Mutating a helical minibinder against a DUF5615 protein

The surface covered by the binder was almost entirely helical, with aromatic and aliphatic side chains scattered among charged ones. It belongs to a DUF5615 domain-containing protein from a Thermoplasmatota archaeon. All structures and binding changes described here were predicted by computation, and none was observed experimentally.

Target sequence: MRLILDENLPSDVKEEVIEFHEAEDFVDIDEEFEGMLDFKIVDMMDEGDLMITRDKELHENLLDTGRKSVYYDIERKNLVDIQIKITYYLKGYDNERVHESLEENQHVKEGKTQLRERFEELKKENAELRSRVNVLEGKLESVLKTAESAFEEKED

Starting sequence of the 64-residue binder: DEEFLEEVEEKFDVADDIKDRLSDISEEILETGSEELRKERRELIIELVDREDELYDIKNQVQQ

Structure prediction before any mutation:
Amino acid sequence: MRLILDENLPSDVKEEVIEFHEAEDFVDIDEEFEGMLDFKIVDMMDEGDLMITRDKELHENLLDTGRKSVYYDIERKNLVDIQIKITYYLKGYDNERVHESLEENQHVKEGKTQLRERFEELKKENAELRSRVNVLEGKLESVLKTAESAFEEKED
Amino acid sequence: DEEFLEEVEEKFDVADDIKDRLSDISEEILETGSEELRKERRELIIELVDREDELYDIKNQVQQ
């Protein structure tokens, strides 16, 4: 997989991405293609290329055309999120899965809530069943005690 | 069912713990440049991806 490092990425971000993923094959647009128009860069991308960009519009256009792209938000400094998405791409996931995984945090939390609700219902039912068993055991002990007392009176 | 729900809850908690650790580690890496912490961050990211894959599959089962 070749990393395409778009214009105006912070140098520390570029270094971290290359080092973290041990990228052997990358293109730094600032160094090799300074001033090249976005549509030409997009035309150069093949199936094995992944763009890392600060341009949200370019990012969305790349995804719309089936190309791989990760968006770096300079205000949020989302380096770890970028590293996670690149890791998904390295595992062979497609754009739908990779970018759904960030939105998946909300969907996972919704599923966790549903499962927690089901868990609490089962826990309540278990406690009710345990309580009924304890009551029945107590009734059996009382019946046995009464039977033992009646038997002893007859022997006397 | 109760053991399954406890296992799922644990998976959510593990994923949340990993996310918290990644945030802390990333700040420390920026301050120190520690190669040991960078290796730990890489391992945590790989683990997080695996845990989220499992949770994604569980979510699909629940929604059906």

Each variant was made from, and compared with, the baseline, meaning the best design up to that point. The starting design could not be placed reliably on the target.

Following K19T in the binder's first helix and I45Q in its second, the complex was predicted to be less stable. A positive charge and a hydrophobic side chain had given way to neutral polar groups, but without a dependable binding geometry, contacts could not explain the loss.

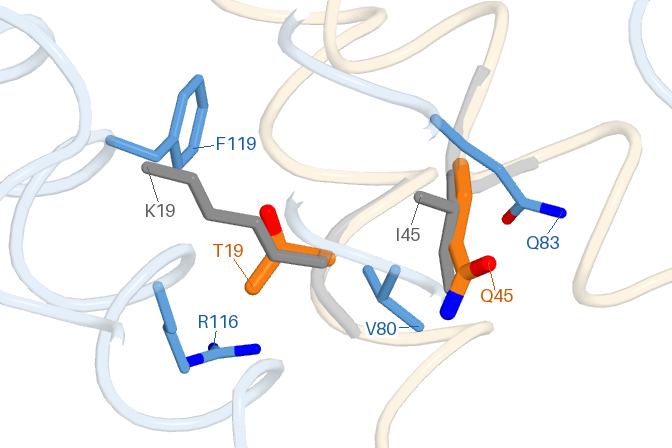
K19T and I45Q with target Val80, Gln83, Arg116 and Phe119, the old binder laid onto the new pose (old side chains gray, new orange, target blue). In every panel, a dashed line is a polar contact in that particular model; only those that persist from model to model count as bonds in the text.

F12D in helix 1 and E35H in helix 2 had essentially no effect on predicted binding. The placement stayed uncertain, so this said little about the value of the lost aromatic ring.

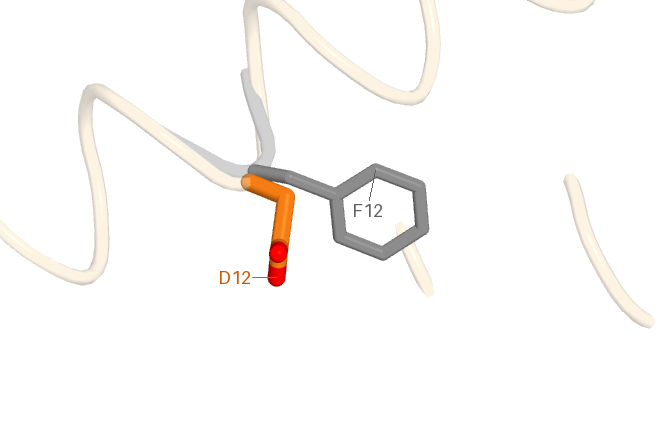
F12D, with the old binder laid onto the new pose and no target residue close enough to draw.

With I58L introduced near the end of helix 2, computed affinity held steady. The mutation only moved a branch in a hydrophobic side chain, and the binding mode remained unresolved.

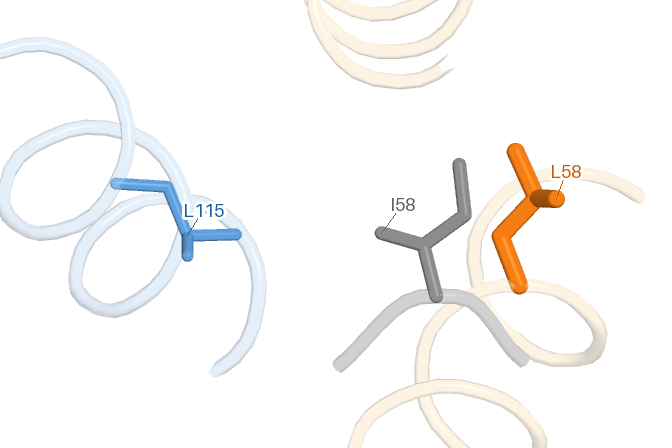
I58L with target Leu115.

The binder was next modified through R38K and R42L in helix 2, and its expected affinity hardly moved. One mutation kept a positive charge and the other removed one, with no trustworthy contacts to interpret.

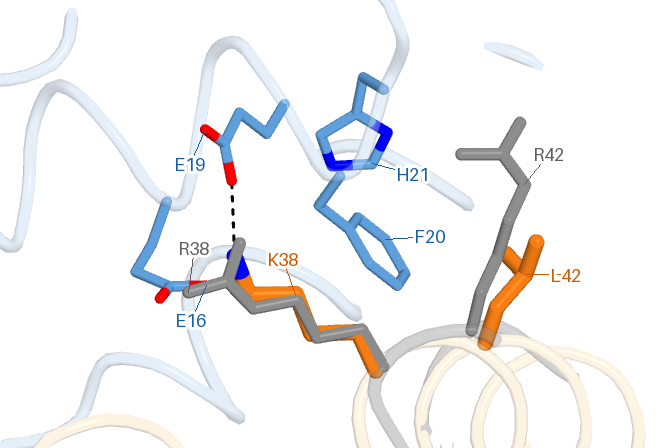
R38K and R42L with target Glu16, Glu19, Phe20 and His21.

Following E9N and I58V, the modelled complex was about equally stable. Removing an acid from helix 1 and trimming a side chain in helix 2 left the orientation in doubt.

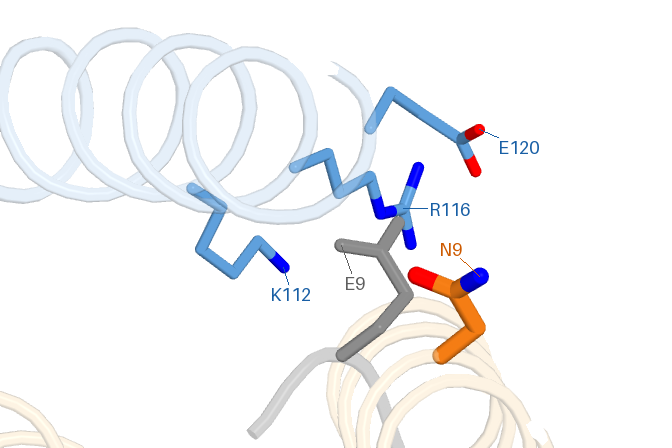
E9N with target Lys112, Arg116 and Glu120.

V49W and I58G, both in helix 2, weakened predicted binding. Tryptophan may have been too bulky, or glycine may have loosened the helix, but no reliable contacts supported either explanation.

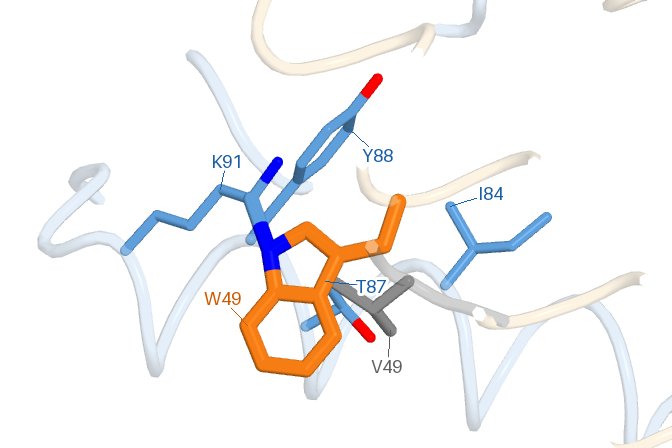
V49W with target Ile84, Thr87, Tyr88 and Lys91.

With K19A and E52Y introduced, predicted affinity stayed level. Each helix lost a charge, and the binder still had no settled position.

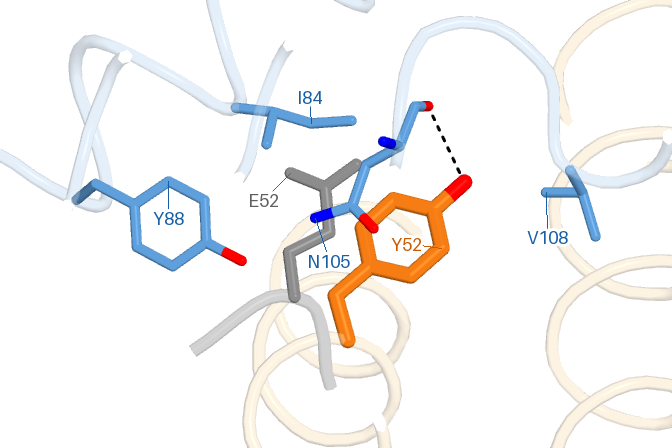
E52Y with target Ile84, Tyr88, Asn105 and Val108.

When the binder was modified through L22F in helix 1 and I45R in helix 2, its computed affinity fell. Both added bulk and arginine added charge, but the geometry was too uncertain to show a cause. The starting design remained the baseline.

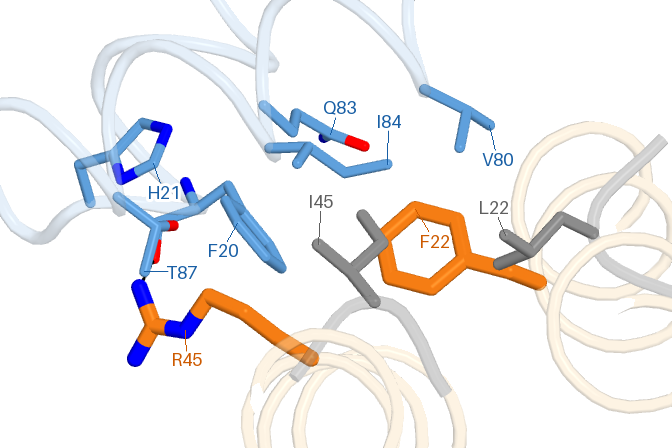
L22F and I45R with target Phe20, His21, Val80, Gln83, Ile84 and Thr87.

Following I45V alone, the complex was predicted to be more stable. The binder now took a well-defined position, with its Val45 nestled against target Phe20, Gln83 and Ile84. Valine is one carbon smaller than isoleucine, which suggests a tight, largely nonpolar site. That would also fit the losses with glutamine and arginine here, although neither was tested alone. This variant became the baseline.

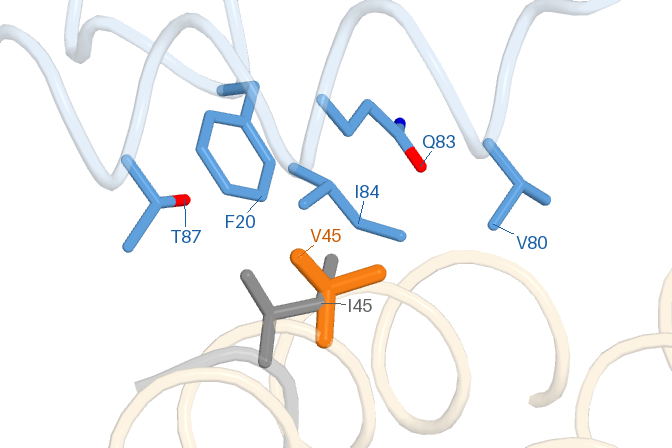
I45V with target Phe20, Val80, Gln83, Ile84 and Thr87.

R41Y and Y56E in helix 2 greatly weakened predicted binding. Binder Arg41 had formed a salt bridge with target Glu16 and rested against Val80, while binder Tyr56 had lain against target Arg97. Afterwards the binder could no longer be placed reliably. Disturbing two widely spaced footholds may have released the helix, though their contributions could not be separated.

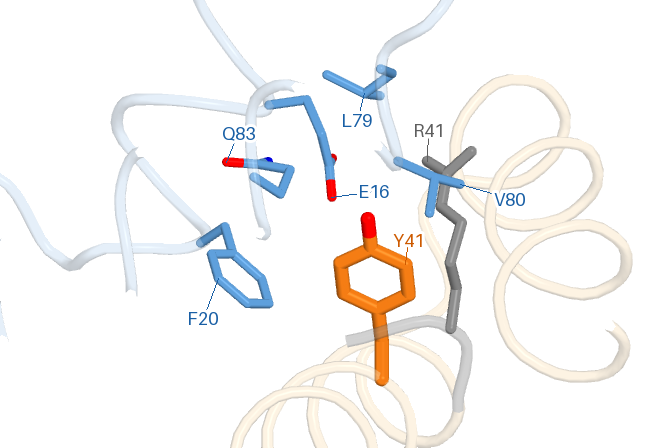
R41Y with target Glu16, Phe20, Leu79, Val80 and Gln83.

With D1P at the N-terminus and D16I in helix 1, modelled affinity rose. Binder position 1 only brushed the target, at Leu122 before and Phe119 after. Binder Asp16 had grazed target Lys112, whereas Ile16 settled against Val108 and Lys109. Binder Glu9 and Phe12 also gained packing with target Lys112 and Gly111, respectively. Isoleucine plausibly suited the valine and the hydrocarbon stem of lysine, but neither mutation was isolated. Both were carried forward.

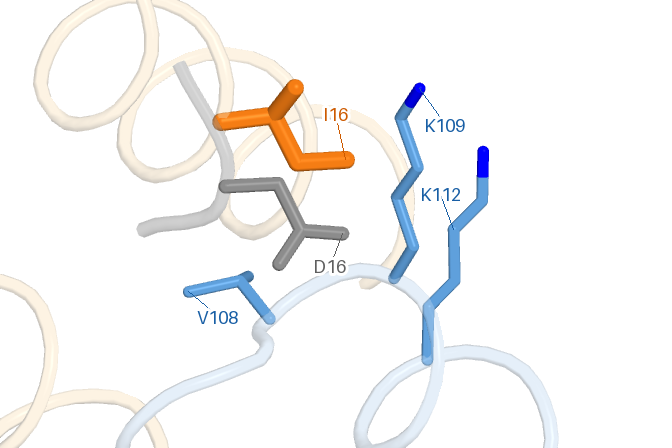
D16I with target Val108, Lys109 and Lys112.

Helix 1 was then modified through V8T and E9S, and expected affinity held steady. Binder Thr8, similar in shape to valine, kept the contact with target Leu115. Binder Ser9 scarcely reached the target, giving up glutamate's packing with target Lys112 and salt bridge with Arg116. That bridge therefore seemed dispensable. Neither mutation was kept.

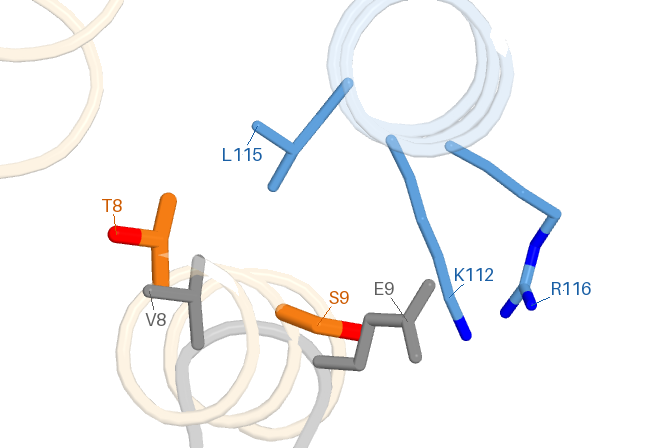
V8T and E9S with target Lys112, Leu115 and Arg116.

Following E9L and E52Q, the computed complex was more stable. Binder Leu9 traded glutamate's contacts with target Lys112 and Arg116 for hydrophobic contact with Leu115. Binder Gln52 kept the hydrogen bond to target Tyr88 and added packing and a hydrogen bond with Asn105, which also gained a hydrogen bond from binder Lys19. An amide can both donate and accept, which may suit a neighbouring asparagine, but the gain belonged to the pair. Both joined the baseline.

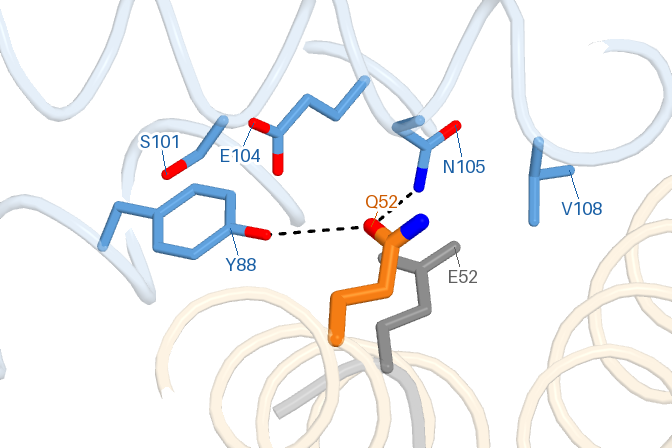
E52Q with target Tyr88, Ser101, Glu104, Asn105 and Val108.

R42H in helix 2 had no appreciable effect on predicted binding. Arginine had formed a salt bridge with target Glu16 and leaned on Glu19 and Phe20. Histidine instead hydrogen-bonded to the backbone of target Phe20 and sat against Phe20 and His21. Binder Arg38 gained contact with that phenylalanine as binder Val45 and Ile46 lost it. The changes apparently cancelled, and Arg42 stayed.

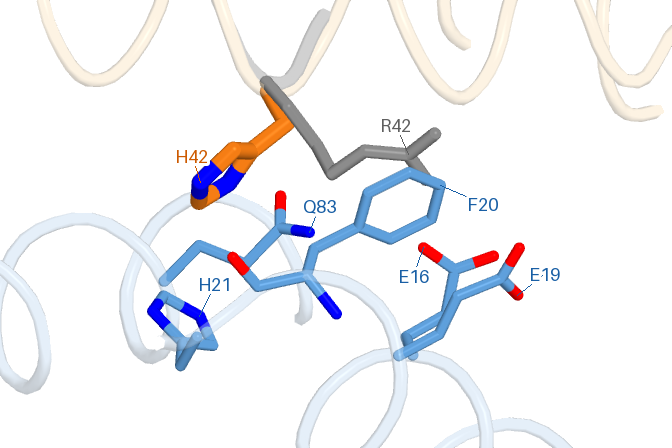
R42H with target Glu16, Glu19, Phe20, His21 and Gln83.

With L30D introduced in helix 1, modelled affinity was about the same. Neither side chain made lasting contact with the target, which probably explains the indifference. Leucine was retained.

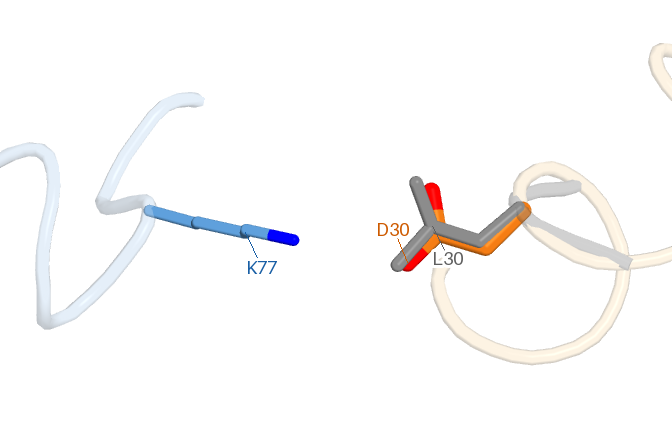
L30D with target Lys77.

Helix 2 was modified through V49T and Q52M, and predicted affinity rose. Binder Val49 had contacted target Ile84, Thr87, Tyr88 and Lys91, of which threonine kept Thr87 and Tyr88. Binder Met52 gave up the hydrogen bonds to target Tyr88 and Asn105 and lay along Glu104, Asn105 and Val108. Elsewhere, binder Asp53 gained packing with target Lys91, and binder Glu35 no longer sat close to the like-charged target Glu19. Methionine's flexible nonpolar chain and the reduced repulsion may both have helped. The two mutations entered the baseline together.

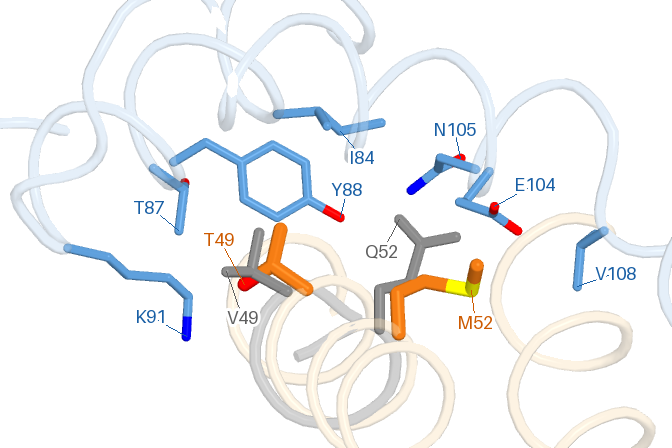
V49T and Q52M with target Ile84, Thr87, Tyr88, Lys91, Glu104, Asn105 and Val108.

Following L48V and Y56T in helix 2, the complex was predicted to be about as stable as before. Binder Leu48 had touched target Ile84, and binder Tyr56 had lain against target Arg97 and hydrogen-bonded to Glu100. Their smaller replacements only skimmed target Asn105 and Glu104, respectively. Binder Glu2 and Asp53 also lost salt bridges to target Lys123 and Arg97, and Asp53 lost its packing with target Lys91. The contacts did not explain why this cost so little. The baseline was unchanged.

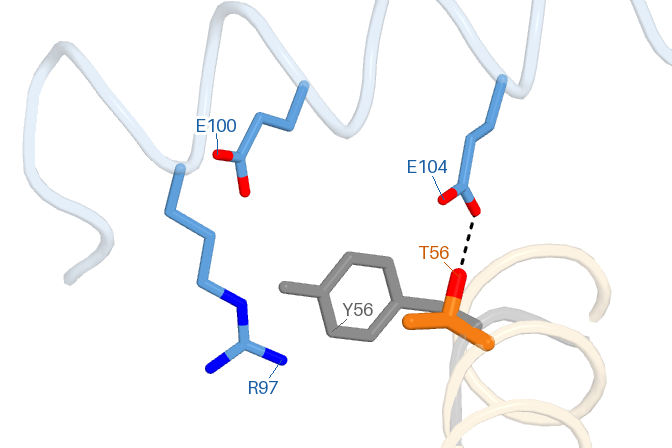
Y56T with target Arg97, Glu100 and Glu104.

I16L and D20G in helix 1 left computed binding much as it was. Leucine covered target Val108 and Lys109 as isoleucine had, suggesting that either aliphatic shape would serve. Glycine removed only a glancing contact with target Lys109. Neither was adopted.

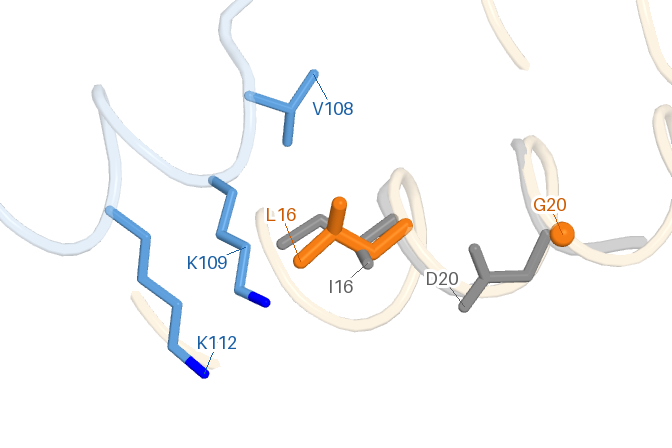
I16L and D20G with target Val108, Lys109 and Lys112.

The best design overall carried D1P, E9L, D16I, I45V, V49T and E52M, the last by way of glutamine. It had a confidently modelled interface and was predicted to bind far better than the start.

Final sequence: PEEFLEEVLEKFDVAIDIKDRLSDISEEILETGSEELRKERRELVIELTDRMDELYDIKNQVQQ

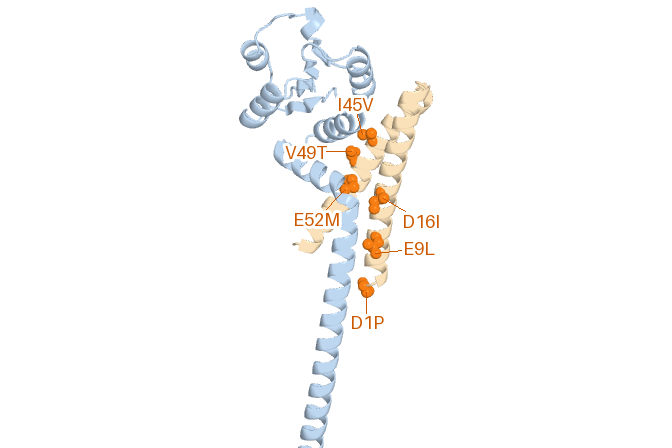
The whole final complex, with the target pale blue, the binder pale orange and side chains that differ from the start as orange spheres.

Taken together, the predictions favored a small nonpolar residue at binder position 45, against target Phe20, Gln83 and Ile84. Valine there was the only gain traced to a single mutation. Along the same helix, they favored Thr49 with Met52, covering target Thr87, Tyr88, Glu104, Asn105 and Val108. Complementary charges flanked this patch: binder Arg38, Arg41 and Arg42 paired with target Glu16, and binder Asp53 with target Lys91 and Arg97.

On helix 1, they favored a hydrophobic stripe of Leu5, Val8, Leu9, Phe12 and isoleucine or leucine at 16, facing the target helix from Val108 to Phe119, with binder Lys19 hydrogen-bonded to target Asn105. They argued against glutamine or arginine at 45, V49W with I58G, and especially R41Y with Y56E, although each of those warnings came from a double mutant.